How does a small helical protein grip a surface that is only partly greasy? The site we are considering, on a CRM domain-containing protein from Nitrosomonadales, runs along a helix that mixes hydrophobic side chains with serines and glutamates. A binder has to cover the nonpolar parts without leaving the polar groups stranded, cut off from both water and a partner.

The target sequence is: MNSKAIAYLRSLAHTLNPVVRIGNKGLSASVITEIDLNLNAHELIKIKIQNNDRSVRESMLIEICGALQATAVHHIGLQIIVYRQASEPKIVIPK

We start from this 70-residue minibinder, which approaches the site with two helices: SEAAVELLRRWTARVVNAFREKARELREEARRSGSEEDLRRYRRFARYARRRIRQSRERLRRAEEALRRQ

Here is the predicted structure of the unmutated complex.
């Protein structure tokens, strides 16, 4: 996905509320399954990671995107934004 | 079930590939820049990735063993 598409998705994500929270137990199979369901439902989602270490949050973002074949859109503060087109696409990304 | 084990295989393979690709990227950036910050970033990620890959593979191994006992 090109940088223009990422910037567009980032602008759409600005008003989102987190739909998943990752606490001290970290990234479990049940959390990954919950993220998968939310990507199917909404395509573009915000996740709050309750870990103050930016390196750990960045690593979790990479793991989530790898496991679910999702795109990393943004990492700001304790929030990450991920995108995956659903089988019935809802978001149209301009060229 | 077989479906659950196959899902775990796919997730495990995808995570291993993603982590290996990112680790190569960070290592090359650190080599190219010579920067201590880039080296620390690579080492932190490599440590995290190694631990998570081990955990993911162990989870898959246990699921596969449970399926065989049926």
């Amino acid at each position: 996905m090109n940088s223009k598409a990422i910037a567009y998705l980032r602008s759409l994500a600005h008003t989102l509320n987190p739909v998943v929270r990752i606490g001290n137990k970290g990234l479990s199979a049940s959390v990954i399954t919950e993220i998968d369901l939310n990507l199917n439902a909404h395509e573009l989602i915000k996740i709050k990671i309750q870990n103050n270490d930016r390196s750990v949050r960045e690593s979790m973002l990479i793991e989530i995107c790898g496991a679910l074949q999702a795109t990393a859109v943004h990492h700001i503060g304790l929030q990450i934004i991920v995108y995956r087109q659903a089988s019935e696409p809802k978001i149209v990304i301009p060229k | 079930s077989e479906a659950a084990v196959e899902l775990l295989r796919r997730w495990t393979a995808r995570v291993v590939n993603a982590f290996r690709e990112k680790a190569r990227e960070l290592r090359e950036e650190a080599r190219r820049s010579g920067s201590e910050e880039d080296l620390r970033r690579y080492r932190r990620f490599a440590r995290y990735a190694r631990r998570r890959i081990r955990q993911s593979r162990e989870r898959l191994r246990r699921a596969e063993e449970a399926l065989r006992r049926q």

Every structure and binding outcome here is a computational estimate, and none has been measured. Each variant is built on the running best and compared with it.

We begin with Y48I, in the binder's second helix. Tyr48 rests against the target's Ser59 and hydrogen-bonds to Glu63. The mutation is predicted to improve binding greatly, and it is carried forward as the running best. Ile48 lies against Ser55 instead, while the binder's Phe19 gains contact with Ser59 and its Arg14 reaches the backbone of Ala67. A compact side chain probably lets the helices settle together more comfortably, which would outweigh the lost hydrogen bond.

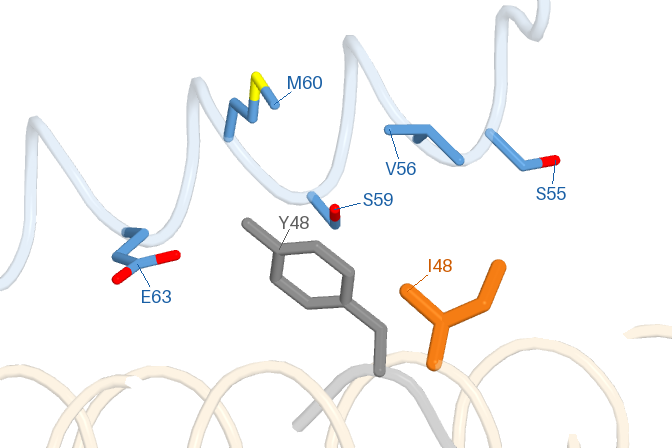
Y48I beside the target's Ser55, Val56, Ser59 and Glu63, with the old side chain in gray, the new one in orange and target residues in blue. Only one of the repeated predictions is pictured each time, with dashes for its possible hydrogen bonds; the text goes by what most predictions agree on, which may be fewer bonds.

Along the same helix is S56H. The binder's Ser56 only grazes the target's Glu63. Predicted affinity is essentially unchanged, so we keep serine. His56 does lie against Glu63 and hydrogen-bond to it, but the binder's Trp11 loses contact with Thr33 and Leu68. Gains and losses may simply cancel.

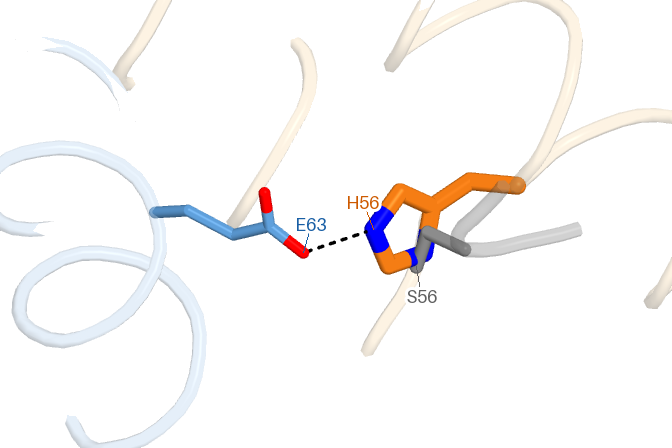
S56H and the target's Glu63.

Now take R14H, in the first helix. Arg14 hydrogen-bonds to the backbone of the target's Ala67 and to Gln69, and leans on both, where the target helix gives way to a loop. This variant is far inferior by the score. His14 touches only Gln69 and makes no hydrogen bond to the target. The short ring seems unable to match arginine's reach to the helix end.

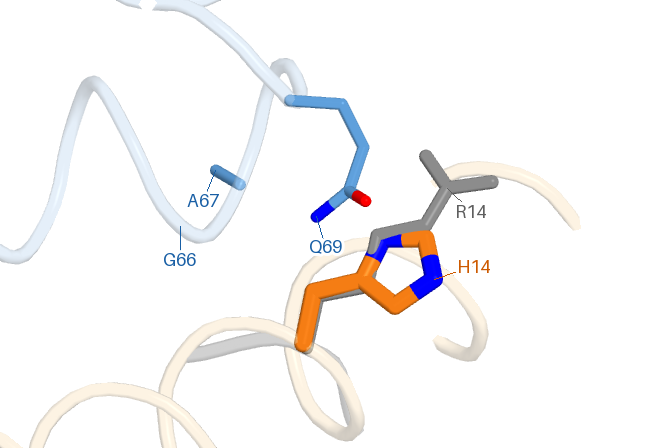
R14H near the target's Gly66, Ala67 and Gln69.

With F19V we move to the middle of the site, where the binder's Phe19 covers the target's Ser59, Ile62 and Glu63. Predicted affinity decreases sharply. The complex can no longer be modelled with confidence, so we cannot describe any new contacts. Valine is hydrophobic, but presumably too small to span what the ring covers.

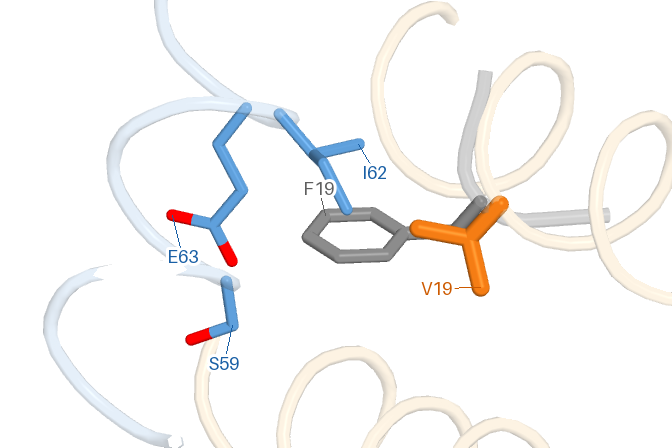
F19V with the target's Ser59, Ile62 and Glu63.

R14L puts an aliphatic side chain in place of the arginine that bonds to the target's Ala67 and Gln69. We expect a much weaker binder, and no reliable bound arrangement emerges. Leucine has no polar group for the helix end and no flat face to lay against it, and either lack could matter.

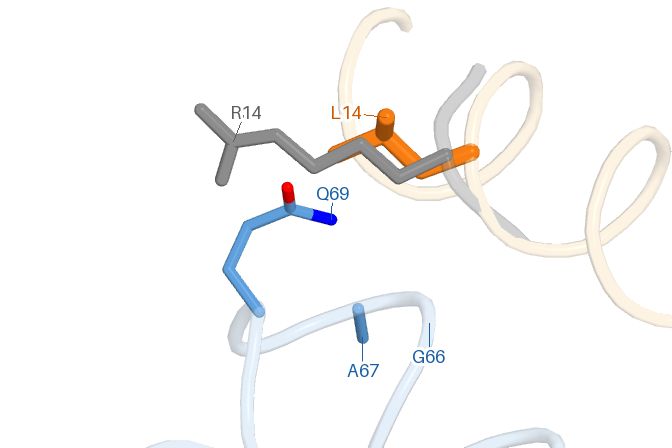
R14L alongside the target's Gly66, Ala67 and Gln69.

One turn away we have W11F. The binder's Trp11 spreads across the target's Ile32, Thr33, Ala67 and Leu68. This mutation is predicted to impair binding severely. Phe11 keeps the other contacts but loses Thr33. Perhaps the smaller ring fits this patch poorly, although so modest a change hardly explains so large an effect.

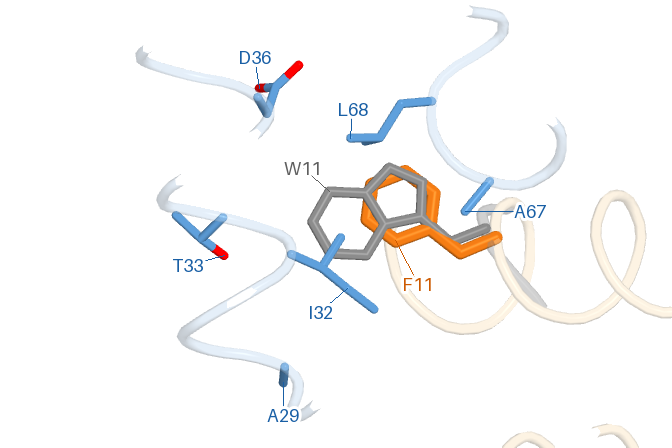
W11F among the target's Ile32, Thr33, Ala67 and Leu68.

What about R44S? Arg44, in the second helix, forms a salt bridge with the target's Asp53 and a hydrogen bond with Ser55. The variant is about level by the score, and arginine stays. Ser44 makes no lasting contact with the target, so those polar interactions appear dispensable, perhaps because water competes well for them at the edge of the site.

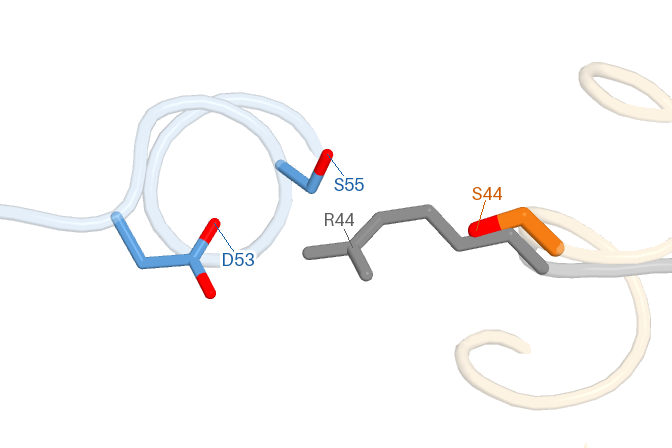
R44S near the target's Asp53 and Ser55.

W11I replaces the tryptophan lying over the target's Ile32, Thr33, Ala67 and Leu68 with a branched aliphatic residue. It is expected to be a stronger binder, and Y48I+W11I becomes the running best. Ile11 touches only Ala67. Elsewhere, the binder's Arg14 adds a hydrogen bond to the Gly66 backbone, and its Lys22 forms a salt bridge with Glu58. Since phenylalanine fares poorly, shrinking the side chain cannot be the whole story. Isoleucine's particular shape may allow the first helix to seat differently.

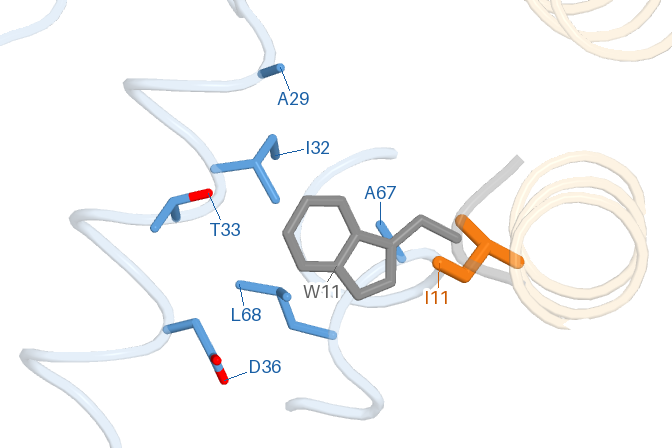
W11I with the target's Ile32, Thr33, Ala67 and Leu68.

In this new setting, I48Y restores the original tyrosine where Ile48 sits against the target's Ser55 and Val56. Predicted affinity decreases steeply. Tyr48 recovers its Ser59 contact and its hydrogen bond to Glu63, but the binder's Phe19 loses Ser59 and its Lys22 loses Glu58. Both directions of this swap now agree, and they suggest that tyrosine takes up room better left to Phe19.

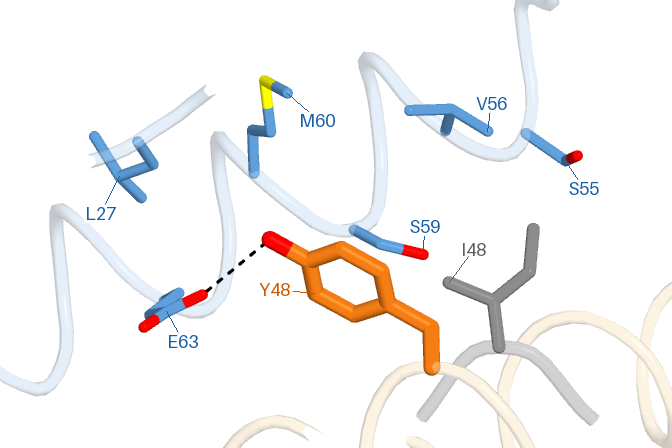
I48Y beside the target's Ser55, Val56, Ser59 and Glu63.

Nearby is F45S. The binder's Phe45 lies across the target's Glu58, Ser59 and Ile62. The variant is inferior by the score. Ser45 has no persistent contact with the target, and the Lys22 salt bridge and the bond from Arg14 to Gly66 both disappear. Removing the ring probably leaves part of Ile62 uncovered and lets the binder shift.

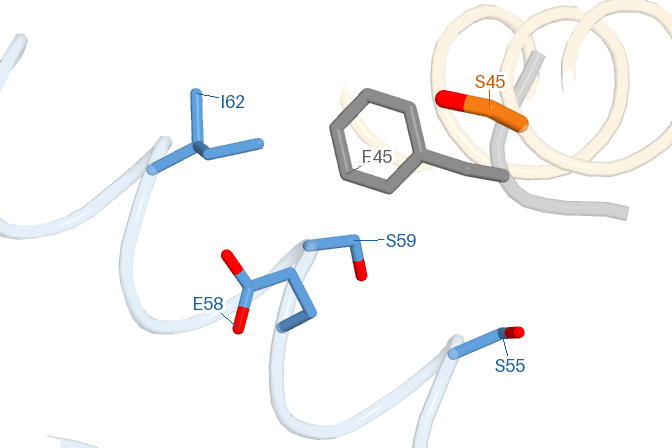
F45S with the target's Glu58, Ser59 and Ile62.

I11L exchanges one isomer for another, at a position where isoleucine touches only the target's Ala67. The mutation is predicted to impair binding strongly. Leu11 still touches Ala67, but the binder's Arg14 lets go of Gly66 and its Lys22 lets go of Glu58. Size and hydrophobicity are nearly identical, so shape is the likely cause: isoleucine branches right next to the backbone, and leucine one carbon farther out.

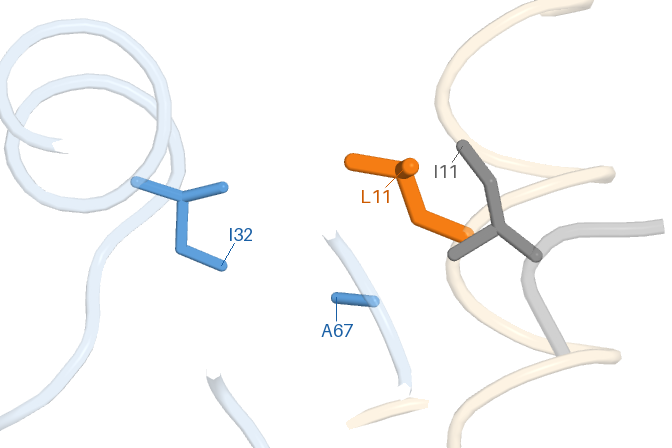
I11L near the target's Ile32 and Ala67.

For R44N, note that the binder's Arg44 now simply rests on the target's Ser55. This variant is expected to be a far weaker binder. Asn44 hydrogen-bonds to Ser55, while Lys22 and Phe45 both lose contact with Glu58. Serine was tolerated here, albeit before W11I, so the missing charge is a doubtful explanation. Asparagine's poor helix propensity might contribute, as might a short-range bond that draws the binder out of position.

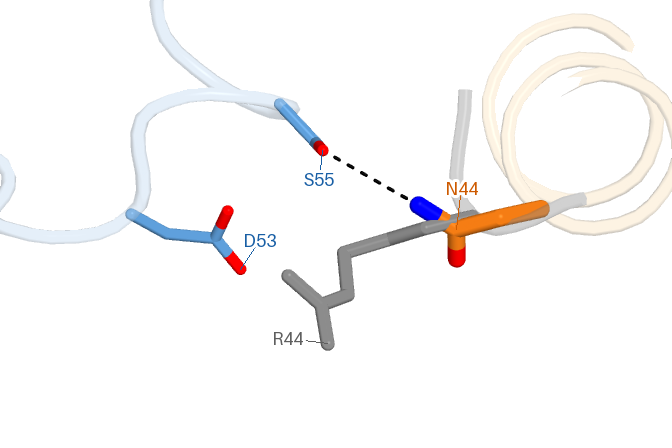
R44N beside the target's Asp53 and Ser55.

R62E reverses a charge in the second helix, where the binder's Arg62 makes no regular contact with the target. Predicted affinity holds about steady, and the running best stands. Glu62 also stays clear of the target, which suggests that this charge matters little to the interface.

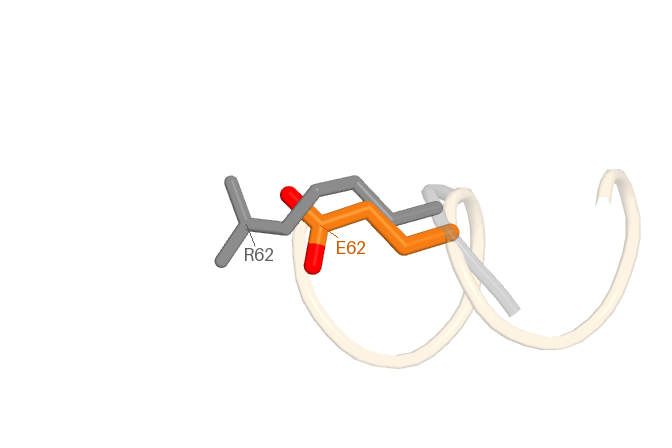
R62E, with no target residue close enough to be drawn.

E29A trims a side chain in the first helix, and the binder's Glu29 likewise has no stable contact with the target. The variant is markedly inferior by the score. Ala29 makes no contact either, yet Lys22 and Phe45 come away from the target's Glu58. Glu29 might help organize this arginine-rich binder internally, but direct contacts cannot account for the result.

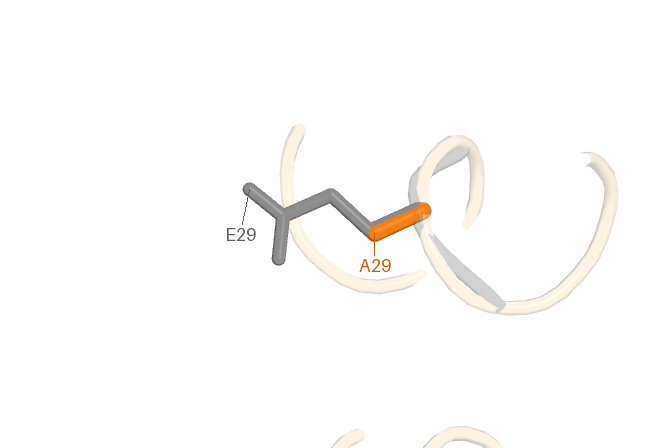
E29A, with the old binder laid onto the new pose and no target residue near enough to show.

F45W enlarges the ring that covers the target's Glu58, Ser59 and Ile62. Here predicted affinity decreases substantially. Trp45 touches the same residues, but the binder's Lys22 loses Glu58 and its Arg14 loses the bond to Gly66. Taken with the serine variant, this suggests a space sized for phenylalanine, which serine underfills and tryptophan crowds.

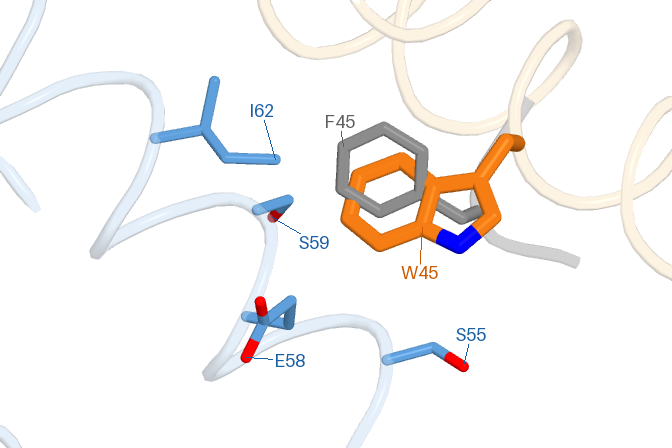
F45W against the target's Glu58, Ser59 and Ile62.

F19D places a carboxylate where the binder's phenyl ring meets the target's Ser59, Ile62 and Glu63. We expect a much weaker binder, and the modelling finds no trustworthy placement for it. As with valine, losing the ring's broad surface is probably the main cost. A negative charge beside Ile62 and Glu63 would add desolvation and repulsion.

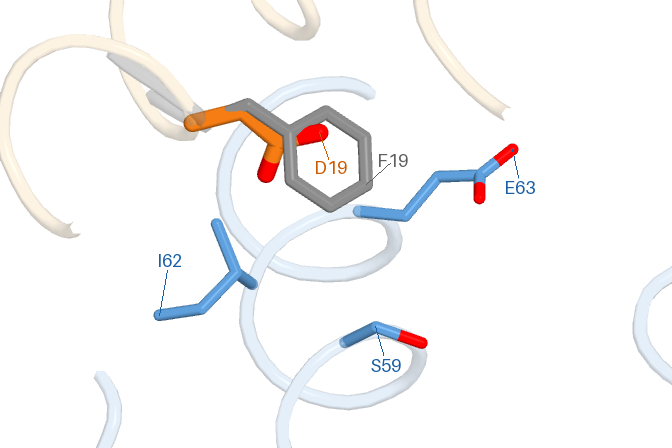
F19D laid onto the earlier design's pose, with the target's Ser59, Ile62 and Glu63.

Consider R14Y. In the running best, Arg14 hydrogen-bonds to the backbone of the target's Gly66 and Ala67 and leans on Gln69. The two designs are comparable by the score, so arginine is retained. Tyr14 lies against Cys65 and Gly66, and the binder's Ala18 meets Ile62, while the Lys22 salt bridge is lost. A long, flat side chain over glycine can apparently stand in for the hydrogen bonds. Histidine and leucine may be too short to do so, though they were tried before W11I.

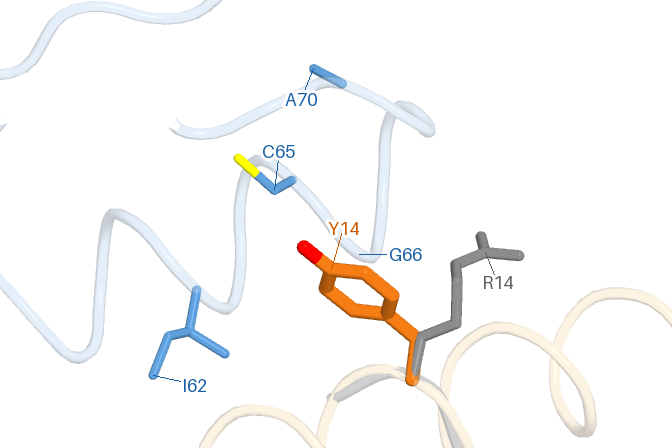
R14Y with the old binder laid onto the new pose, showing the target's Ile62, Cys65 and Gly66.

The best design overall is therefore Y48I+W11I. It is expected to be a much stronger binder than the starting design, and its interface is modelled with confidence.

Its sequence is: SEAAVELLRRITARVVNAFREKARELREEARRSGSEEDLRRYRRFARIARRRIRQSRERLRRAEEALRRQ

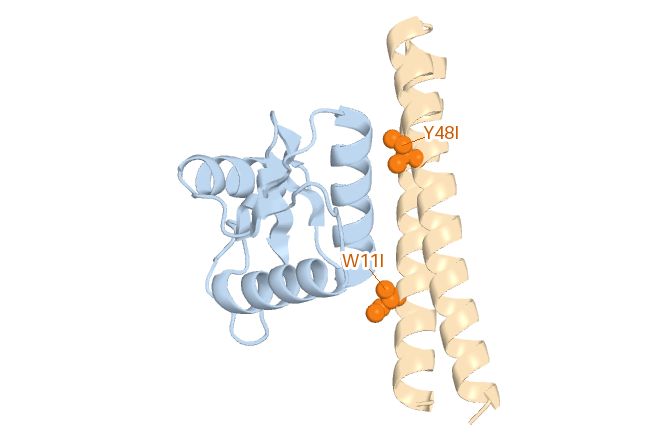
The whole final complex, with the target in pale blue, the binder in pale orange and the side chains that differ from the start as orange spheres.

So what does this target want from a binder? The predictions favor a close fit along the target helix from Ser55 to Ala67. At the center, the binder's Phe19 and Phe45 share Ser59 and Ile62. Phenylalanine is preferred over valine or aspartate at 19, and over serine or tryptophan at 45. On the flanks, the predictions favor isoleucine at 48, against Ser55 and Val56, and at 11, where it joins Val15 in covering Ala67. Position 14 does best with a long side chain at the helix end, either arginine bonding to the backbone or tyrosine lying over Gly66.

Around this core, the binder's Lys22 pairs with Glu58 and its Arg52 with Glu63. The Lys22 salt bridge vanishes in many variants predicted to be weaker, but R14Y does without it, so it may be more a sign of good seating than a requirement.

The predictions argue against tyrosine at 48, leucine or aromatic rings at 11, histidine or leucine at 14, and asparagine at 44. They also favor keeping Glu29, even though it does not touch the target. Above all, they give no reason to chase an extra hydrogen bond at this site when it comes at the expense of how the helices fit together.